The surface that this nanobody covers is a patch of strands, loops and helix on a carboxypeptidase regulatory-like domain-containing protein from Burkholderiaceae. Methionine, leucine, tryptophan and proline side chains give the patch nonpolar areas to pack against, while lysines, acidic residues and exposed backbone offer polar partners.

The target sequence is: MKISWTGLFLALYWSLTSALAQTTSLLPETKNINGLMYMTGGIGSEESEAMQELGKKWPLLVEFSQDHPQRALWISDVQIKLSKKGSKTPSLEIVTEGPILLIDLPPGEYTIDAVFEGRPLKRNIKIEASKSNQLNLMWPIVK

The starting nanobody (VHH) sequence is: EVQLVESGGGVVQPGGSLRLSCVASRIDLEDALIAWYRQTPGNQRDWLATILDKLYISYADSVKGRFTVSRDNAKNTVYLQMNSLRPEDTALYYCRDPLSDYWGQGTLVTVSS

Here is the predicted structure of the unmutated complex.
């Protein structure tokens, strides 16, 4: 497979700029809610790549997207409510600040209620110890 | 699974300082994500600070500016330096790998006038 001249040039340029911008200051703030460590963000390629790499060491990584004719688009401003199974009180209730969410969540079974532009998604998830759990929430295309 | 031992707790007056230690056997802490938590009776554990390597160190707002996490690779130890201690910092303190189901016995810090 051959890359076009434009694609090759952009790839080389991007590699050079990425090497010059290797700092930890590009990660979003790590926050505490109800005693839980979490991080929301992923705006821009350096921040998103740093969060995905960091997420390998976190119990839960959630990615948010909307389906699109060419490819899924990363989204933000998702209203998230995460609840332990059987609990009426959410463990975490936030609005995302980018397409990636990391959560230090104890092992167990949870329900994620997510709302994007008034459209709900609900997922049941099991958090297993000793591994990073990953979840992708994708909203269908709006016609 | 990482097993970690906490130490360095004790009794200190308000405004005082303590340094807690987090030591692992059988593993190299240099590559591990290590987080500090505390717990008071009847409450869930509360995240305080995290260190992965020299590139990622973070703090909860409640301790930012007073607590510092650091690593000594020669001793395979992670430290929590606690300054300007307050009575509300009285708790049992734990270090942990967030992926692990393991919790040590913790080290008790008491801040009282």
């Amino acid at each position: 497979m051959k890359i076009s001249w434009t694609g090759l040039f952009l790839a080389l340029y991007w590699s050079l700029t990425s090497a010059l911008a290797q700092t930890t200051s590009l990660l979003p703030e790590t926050k505490n809610i109800n005693g839980l460590m979490y991080m929301t963000g992923g705006i821009g390629s350096e921040e998103s790549e740093a969060m995905q790499e960091l997420g390998k060491k976190w119990p839960l990584l959630v990615e948010f997207s909307q389906d699109h004719p060419q490819r899924a688009l990363w989204i933000s401003d998702v209203q998230i409510k995460l609840s332990k199974k059987g609990s009426k009180t959410p463990s975490l209730e936030i609005v995302t600040e980018g397409p990636i969410l990391l959560i230090d969540l104890p092992p167990g079974e949870y329900t994620i209620d997510a709302v994007f532009e008034g459209r709900p998604l609900k997922r049941n998830i099991k958090i297993e110890a000793s591994k990073s759990n990953q979840l992708n929430l994708m909203w269908p295309i709006v016609k | 699974e990482v097993q970690l031992v906490e130490s360095g707790g004790g009794v200190v007056q308000p405004g005082g300082s303590l340094r807690l230690s987090c030591v692992a056997s059988r593993i190299d802490l240099e590559d591990a994500l290590i987080a500090w938590y505390r717990q008071t009776p009847g409450n869930q554990r509360d995240w305080l600070a995290t260190i992965l390597d020299k590139l990622y160190i973070s703090y909860a707002d409640s301790v930012k500016g007073r607590f510092t996490v650091s690593r000594d690779n020669a001793k395979n130890t992670v430290y929590l330096q606690m300054n300007s201690l307050r009575p509300e910092d009285t708790a049992l303190y734990y270090c942990r790998d967030p992926l692990s189901d393991y919790w040590g016995q913790g080290t008790l810090v008491t801040v009282s006038s």

Structures and binding effects alike are evaluated by computation, not measured.

In the starting complex, the binder's framework residue Trp47 lies against target Thr30, Lys31, Asn32 and Met37, and its backbone hydrogen-bonds to Asn32 and Gly35. The binder's CDR1 meets target Lys57, its CDR2 covers the area around Met39 and Leu54, and its CDR3 reaches across Pro59 toward Ser130. Binder Lys64 and Arg96 form salt bridges with target Glu29 and Asp104, respectively. Every mutation below is in the binder, and each mutant is built on and compared with the current lead, meaning the best design so far.

The first mutation is D101N, at a CDR3 aspartate that rests against target Pro107 and Ala129. Its predicted effect on binding is roughly neutral, and the starting design remains the current lead. Asparagine keeps the same neighbors. Since the amide resembles the carboxylate in shape, the negative charge seems dispensable here.

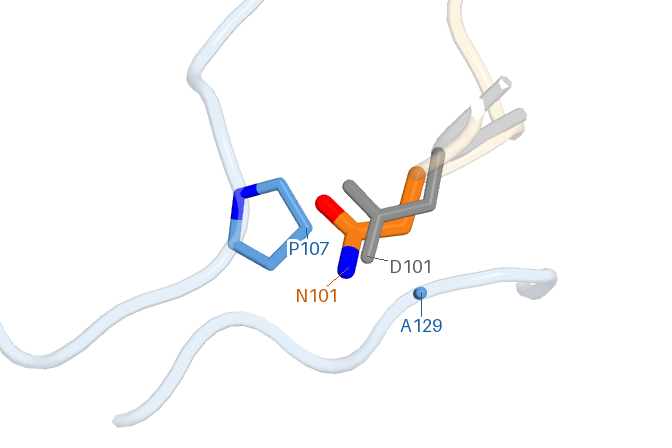
D101N is shown with the old side chain in gray, the new one in orange, and target Pro107 and Ala129 in blue. Only one of the repeated predictions is pictured each time, with dashes for its possible hydrogen bonds; the text follows the consensus of the predictions, so the two can differ.

L52H replaces a CDR2 leucine that lies against target Lys57. As modeled, it appears to leave binding about the same, and it is not retained. Histidine still meets Lys57, while binder Pro98 shifts its contact from target Pro59 to Met37. A compact, partly polar ring can apparently stand in for leucine.

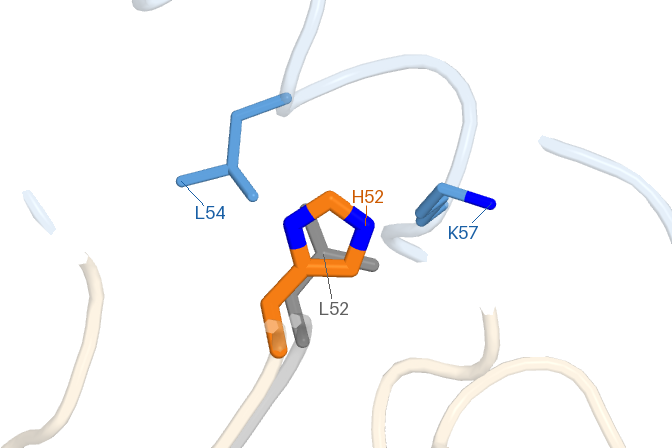
L52H is shown with target Leu54 and Lys57.

L99F alters a CDR3 leucine that nestles among target Lys57, Trp58, Pro59 and Lys131 and shares a backbone hydrogen bond with Ser130. The predicted outcome is a large loss of affinity, so Leu99 stays. No reliable binding pose emerges. The larger, rigid ring may not fit where leucine does without displacing the loop's backbone.

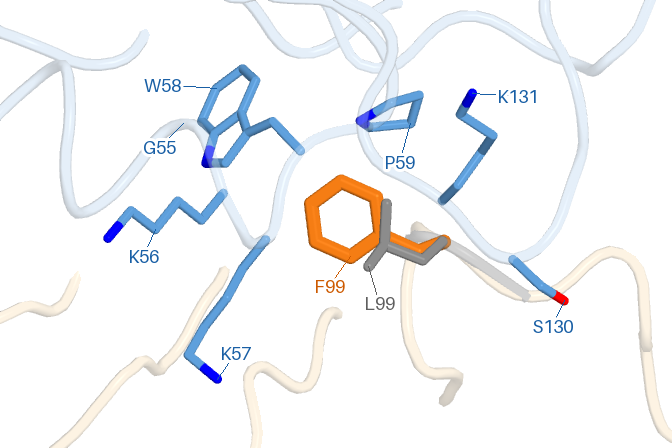
L99F is overlaid on the earlier pose, near target Lys57, Trp58, Pro59, Ser130 and Lys131.

The next mutant combines L33N, at a CDR1 leucine touching target Lys57, with L99M, at the leucine beside Lys57, Trp58 and Pro59. The computed effect is strongly unfavorable for binding, and both mutations are dropped. The complex cannot be modeled with confidence. Packing around Lys57 may suffer from either change, but their effects cannot be separated.

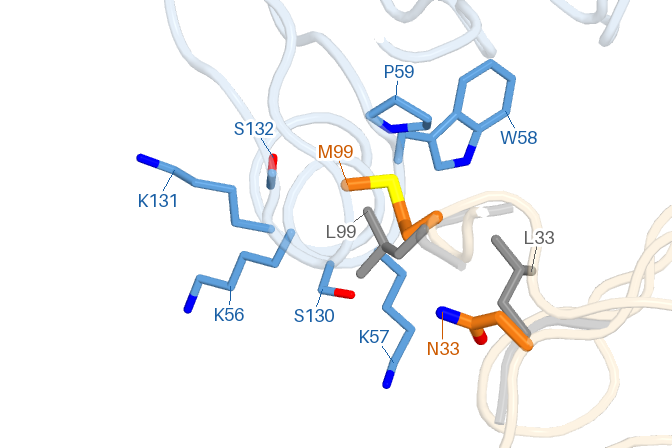
L33N and L99M are overlaid on the earlier pose, near target Lys57, Trp58, Pro59 and Lys131.

D101V returns to the aspartate next to target Pro107 and Ala129. In the model it appears to impair binding severely, and it is discarded. The binder's placement becomes uncertain. Because asparagine is tolerated, loss of charge is an unlikely cause; valine's nonpolar, beta-branched side chain may instead suit this part of CDR3 poorly.

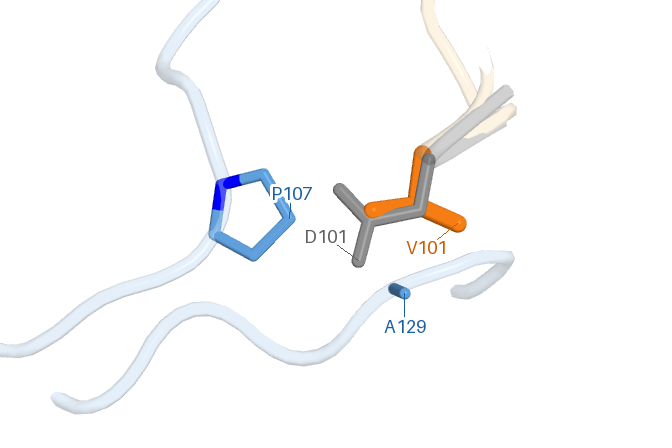
D101V is shown with target Pro107 and Ala129.

Y56D changes a CDR2 tyrosine that covers target Leu27, Met39 and Leu54 and hydrogen-bonds to Thr30. The prediction is a steep fall in affinity, and the current lead is unchanged. There is no dependable pose to inspect, but a short carboxylate would probably leave these nonpolar residues uncovered and be costly to bury among them.

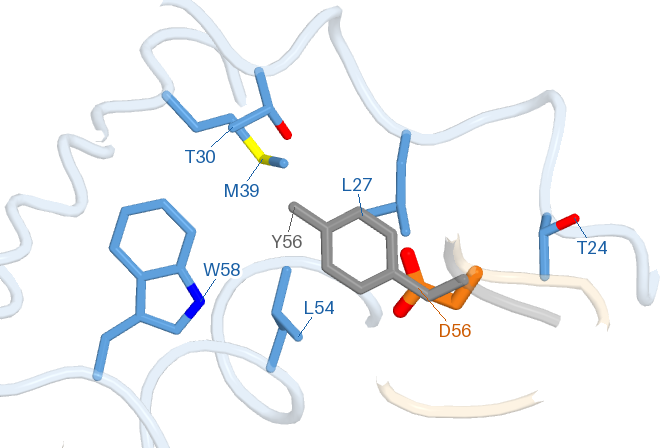
Y56D is overlaid on the earlier pose, near target Leu27, Thr30, Met39 and Leu54.

L52F puts phenylalanine in place of the leucine against target Lys57. The expected effect is unfavorable for binding, so leucine is kept. The ring reaches target Leu54 as well as Lys57, but binder Ser58 loses contact with target Thr30. Being bulkier than histidine, phenylalanine may gain its new contact by nudging the rest of CDR2 out of place.

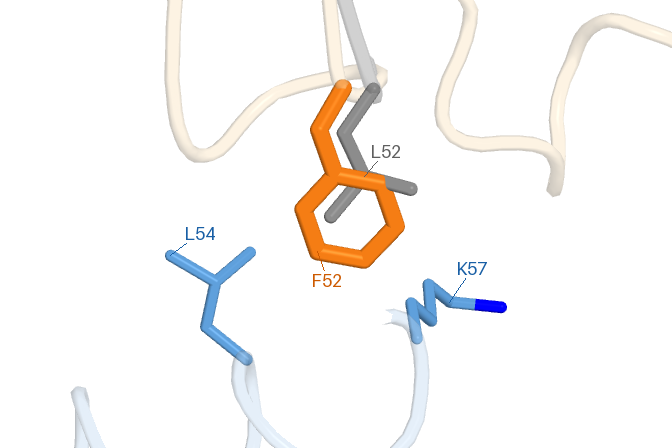
L52F is shown with target Leu54 and Lys57.

S100A removes the hydroxyl from a CDR3 serine that has no persistent contact with the target. As modeled, it appears to enhance binding, and this mutant becomes the current lead. Alanine makes no lasting contact either, and the salt bridge from binder Arg96 to target Asp104 disappears. The contacts do not explain the gain, although an effect on loop conformation is possible.

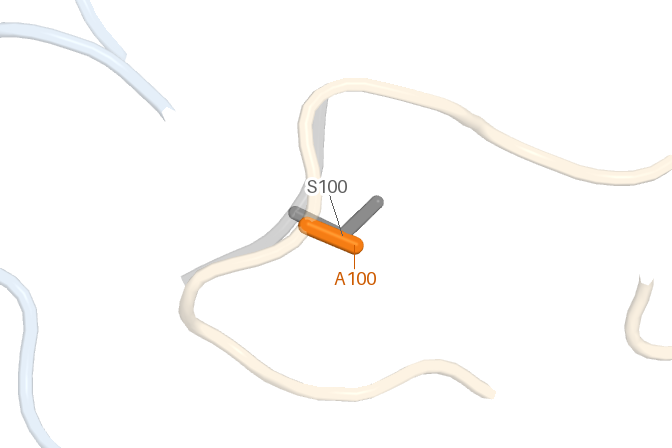
S100A is shown with no target residue near enough to be drawn.

L52V, made on the lead carrying Ala100, shortens the leucine that meets target Lys57. The predicted outcome is a large loss of affinity, and the mutation is set aside. Valine touches target Leu54 instead. The Arg96 salt bridge returns, but binder Asp46, Tyr56 and Ser58 lose their respective contacts with target Asn32, Leu54 and Thr30. A side chain too short to reach Lys57 may change how the whole binder sits.

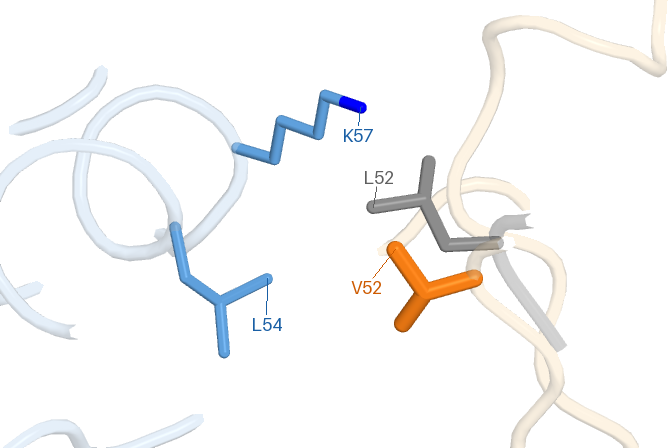
L52V is shown with target Leu54 and Lys57.

Y56R exchanges the tyrosine over target Leu27, Thr30, Met39 and Leu54 for arginine. Its computed effect on binding is highly unfavorable, so Tyr56 remains. The model finds no convincing arrangement of the complex. With charges of both signs faring badly, this site probably favors an uncharged ring that can cover nonpolar surface.

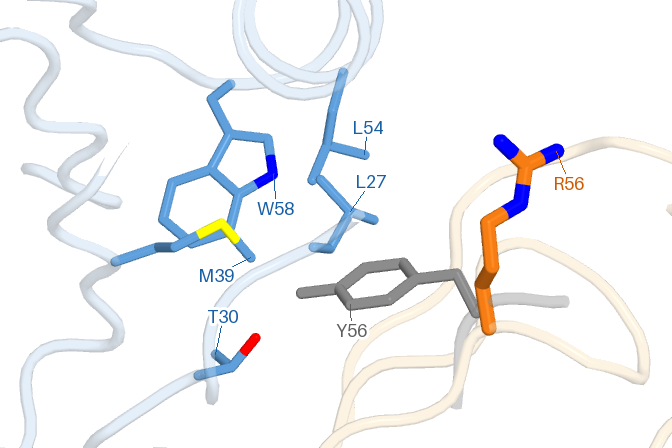
Y56R is overlaid on the earlier pose, near target Leu27, Thr30, Met39 and Leu54.

S58H and L99N together change a CDR2 serine touching target Thr30 and the CDR3 leucine against Lys57, Trp58 and Pro59. The modeled pair appears to weaken binding greatly, and neither is kept. The pose is unreliable. Asparagine would offer less nonpolar surface than leucine, and histidine could crowd Thr30, so either mutation may be responsible.

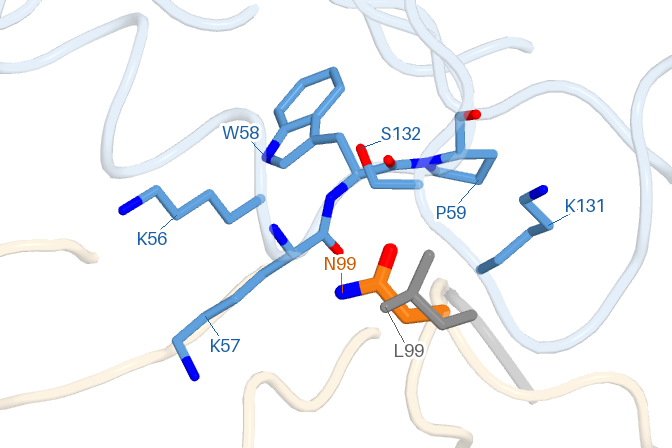
L99N is overlaid on the earlier pose, near target Lys57, Trp58, Pro59 and Lys131.

P98A replaces the CDR3 proline that rests on target Pro59. A large drop in affinity is predicted, and the current lead stands. No trustworthy contacts can be assigned to the alanine. Proline both supplies a nonpolar ring and restricts the backbone, so it may also hold the neighboring Leu99 in position.

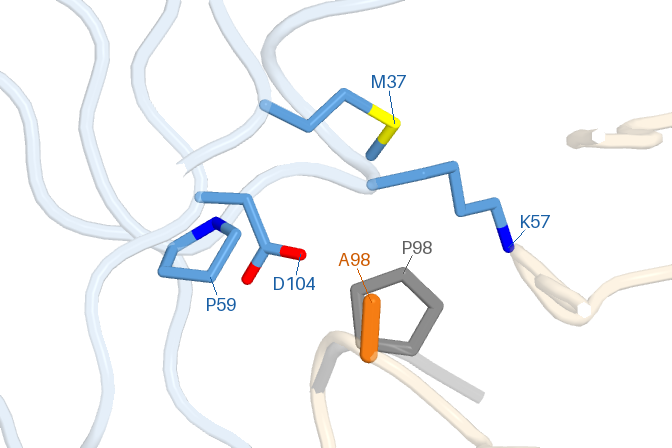
P98A is shown with target Met37, Lys57, Pro59 and Asp104.

L33M substitutes methionine for the CDR1 leucine touching target Lys57. The predicted effect is favorable for binding, and Met33 joins Ala100 in the current lead. Methionine keeps the Lys57 contact and also reaches target Trp58. Its longer, unbranched side chain probably extends the nonpolar packing without disturbing its neighbors.

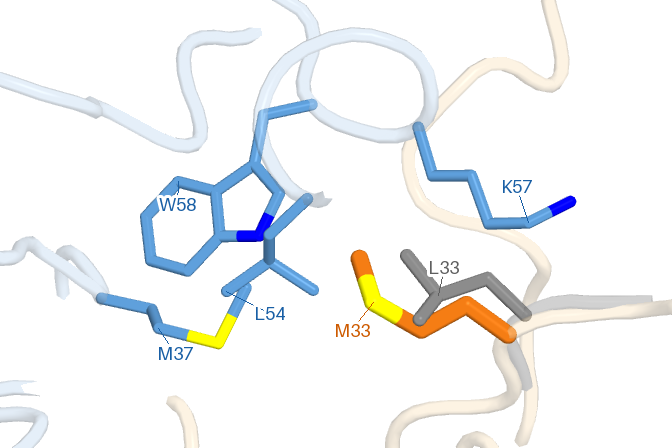
L33M is shown with target Met37, Leu54, Lys57 and Trp58.

D31F alters a CDR1 aspartate whose backbone hydrogen-bonds to target Lys57. In the model it appears to impair binding severely, and Asp31 is retained. The binder cannot be placed reliably. A backbone bond could in principle survive the substitution, so the contacts do not account for this result; aspartate may help to shape the loop or complement nearby positive charge.

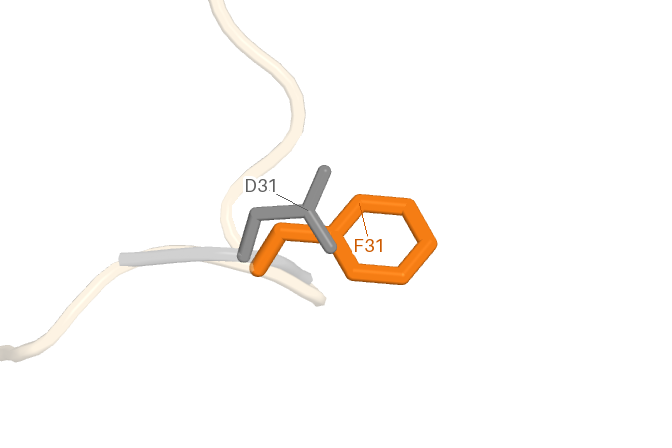
D31F is overlaid on the earlier pose, with no target residue near enough to be drawn.

L52I and P98V change the leucine against target Lys57 and the proline against Pro59. The predicted outcome is a loss of affinity, and the pair is not carried forward. Ile52 touches target Leu54, Lys57 and Trp58, while Val98 touches Met37, Pro59 and Asp104. Other packing contacts also appear, but binder Met33 leaves Lys57, and binder Gln44 and Asp46 lose their hydrogen bonds to target Asn34 and Asn32. The added packing apparently fails to repay these losses, though neither mutation can be singled out.

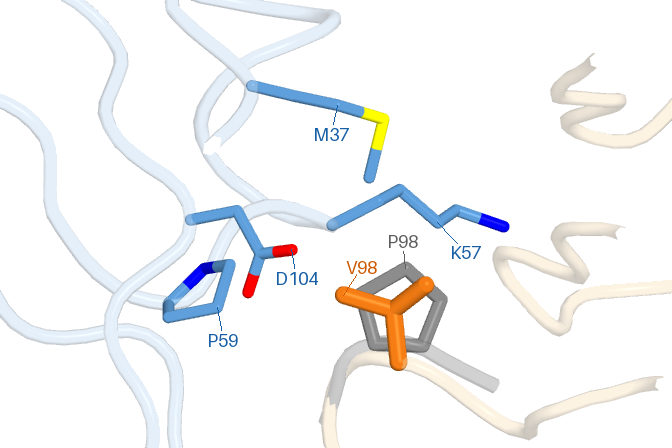
P98V is shown with target Met37, Lys57, Pro59 and Asp104.

L52I is next paired with S58D, altering CDR2 residues that touch target Lys57 and Thr30, respectively. The computed effect is strongly unfavorable for binding, and the current lead is unchanged. No credible pose results. Aspartate might be repelled by the nearby target Glu29, but a contribution from isoleucine cannot be excluded.

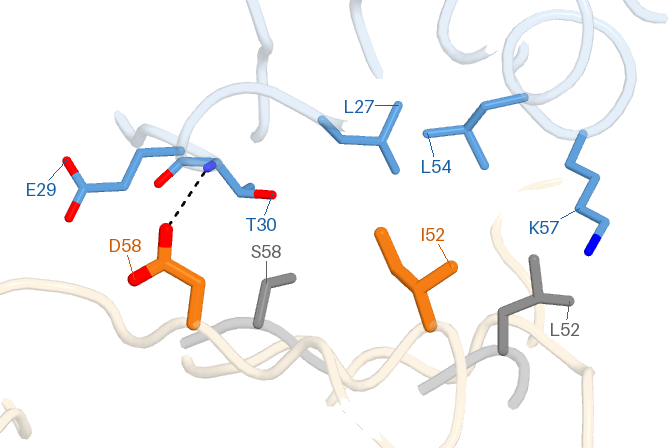
L52I and S58D are shown with target Leu27, Glu29, Thr30, Leu54 and Lys57.

P98D places an aspartate where proline meets target Pro59. As modeled, it appears to weaken binding greatly, so Pro98 stays. The new carboxylate lies against the similarly charged target Asp104. New packing forms elsewhere, but binder Tyr37 loses its hydrogen bond to Asp104, and binder Asp31 and Met33 part from target Lys57. Repulsion probably adds to the cost of removing proline, already suggested by P98A.

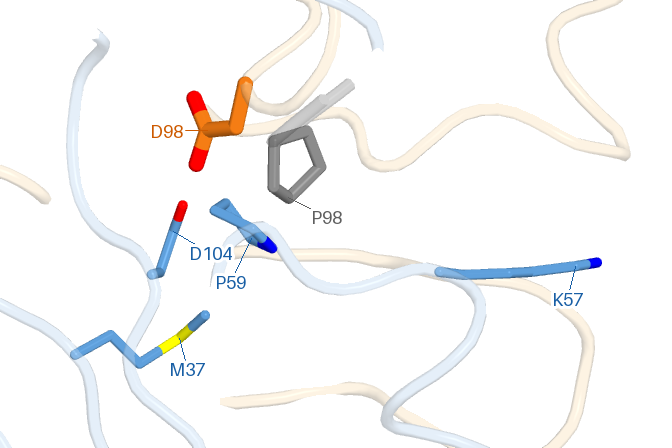
P98D is shown with target Met37, Lys57, Pro59 and Asp104.

S58A and D101N change the serine on target Thr30 and the aspartate that, in the current lead, only grazes Ala129 and Ser130. The predicted outcome is a gain of affinity, and both mutations enter the current lead. Ala58 keeps the Thr30 contact and Asn101 settles against Ala129, although binder Gln44 loses its hydrogen bond to target Asn34. Less polar side chains may be easier to bury here. D101N alone is about neutral in the starting design, but the background now differs, so the gain belongs to the pair.

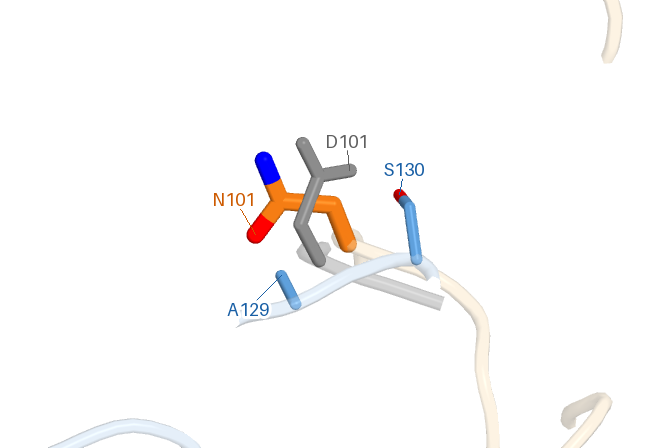
D101N is shown with target Ala129 and Ser130.

This mutant is the best design overall. It carries L33M, S58A, S100A and D101N, has a confidently modeled interface, and is predicted to bind far better than the starting nanobody.

Its sequence is: EVQLVESGGGVVQPGGSLRLSCVASRIDLEDAMIAWYRQTPGNQRDWLATILDKLYIAYADSVKGRFTVSRDNAKNTVYLQMNSLRPEDTALYYCRDPLANYWGQGTLVTVSS

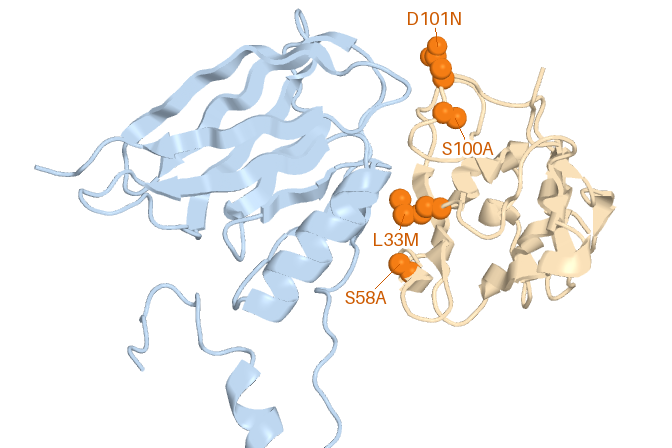
The whole final complex is shown with the target in pale blue, the binder in pale orange, and the side chains that differ from the start as orange spheres.

Against this target, the predictions favor a binder that preserves a few closely fitted side chains. Binder Tyr56 supplies an aromatic ring for target Leu27, Met39 and Leu54, with a hydrogen bond to Thr30. Binder Pro98 and Leu99 supply a constrained backbone and aliphatic packing around target Lys57, Trp58 and Pro59. Position 52 needs to reach Lys57 without excess bulk, as leucine and histidine do, and Asp31 is preferred to phenylalanine. The framework residues Tyr37, Asp46, Trp47 and Lys64 also engage the target, although no mutation tests their importance.

Around these positions, the predictions favor conservative changes: a flexible methionine at 33 that reaches target Trp58, alanine at 100, and alanine at 58 together with asparagine at 101. They disfavor either charge at 56, phenylalanine at 52 or 99, valine at 52 or 101, and replacement of Pro98, whether by a small residue or by an acid facing target Asp104. Added packing is best sought where it leaves the existing contacts with target Lys57, Thr30 and Asn32 intact.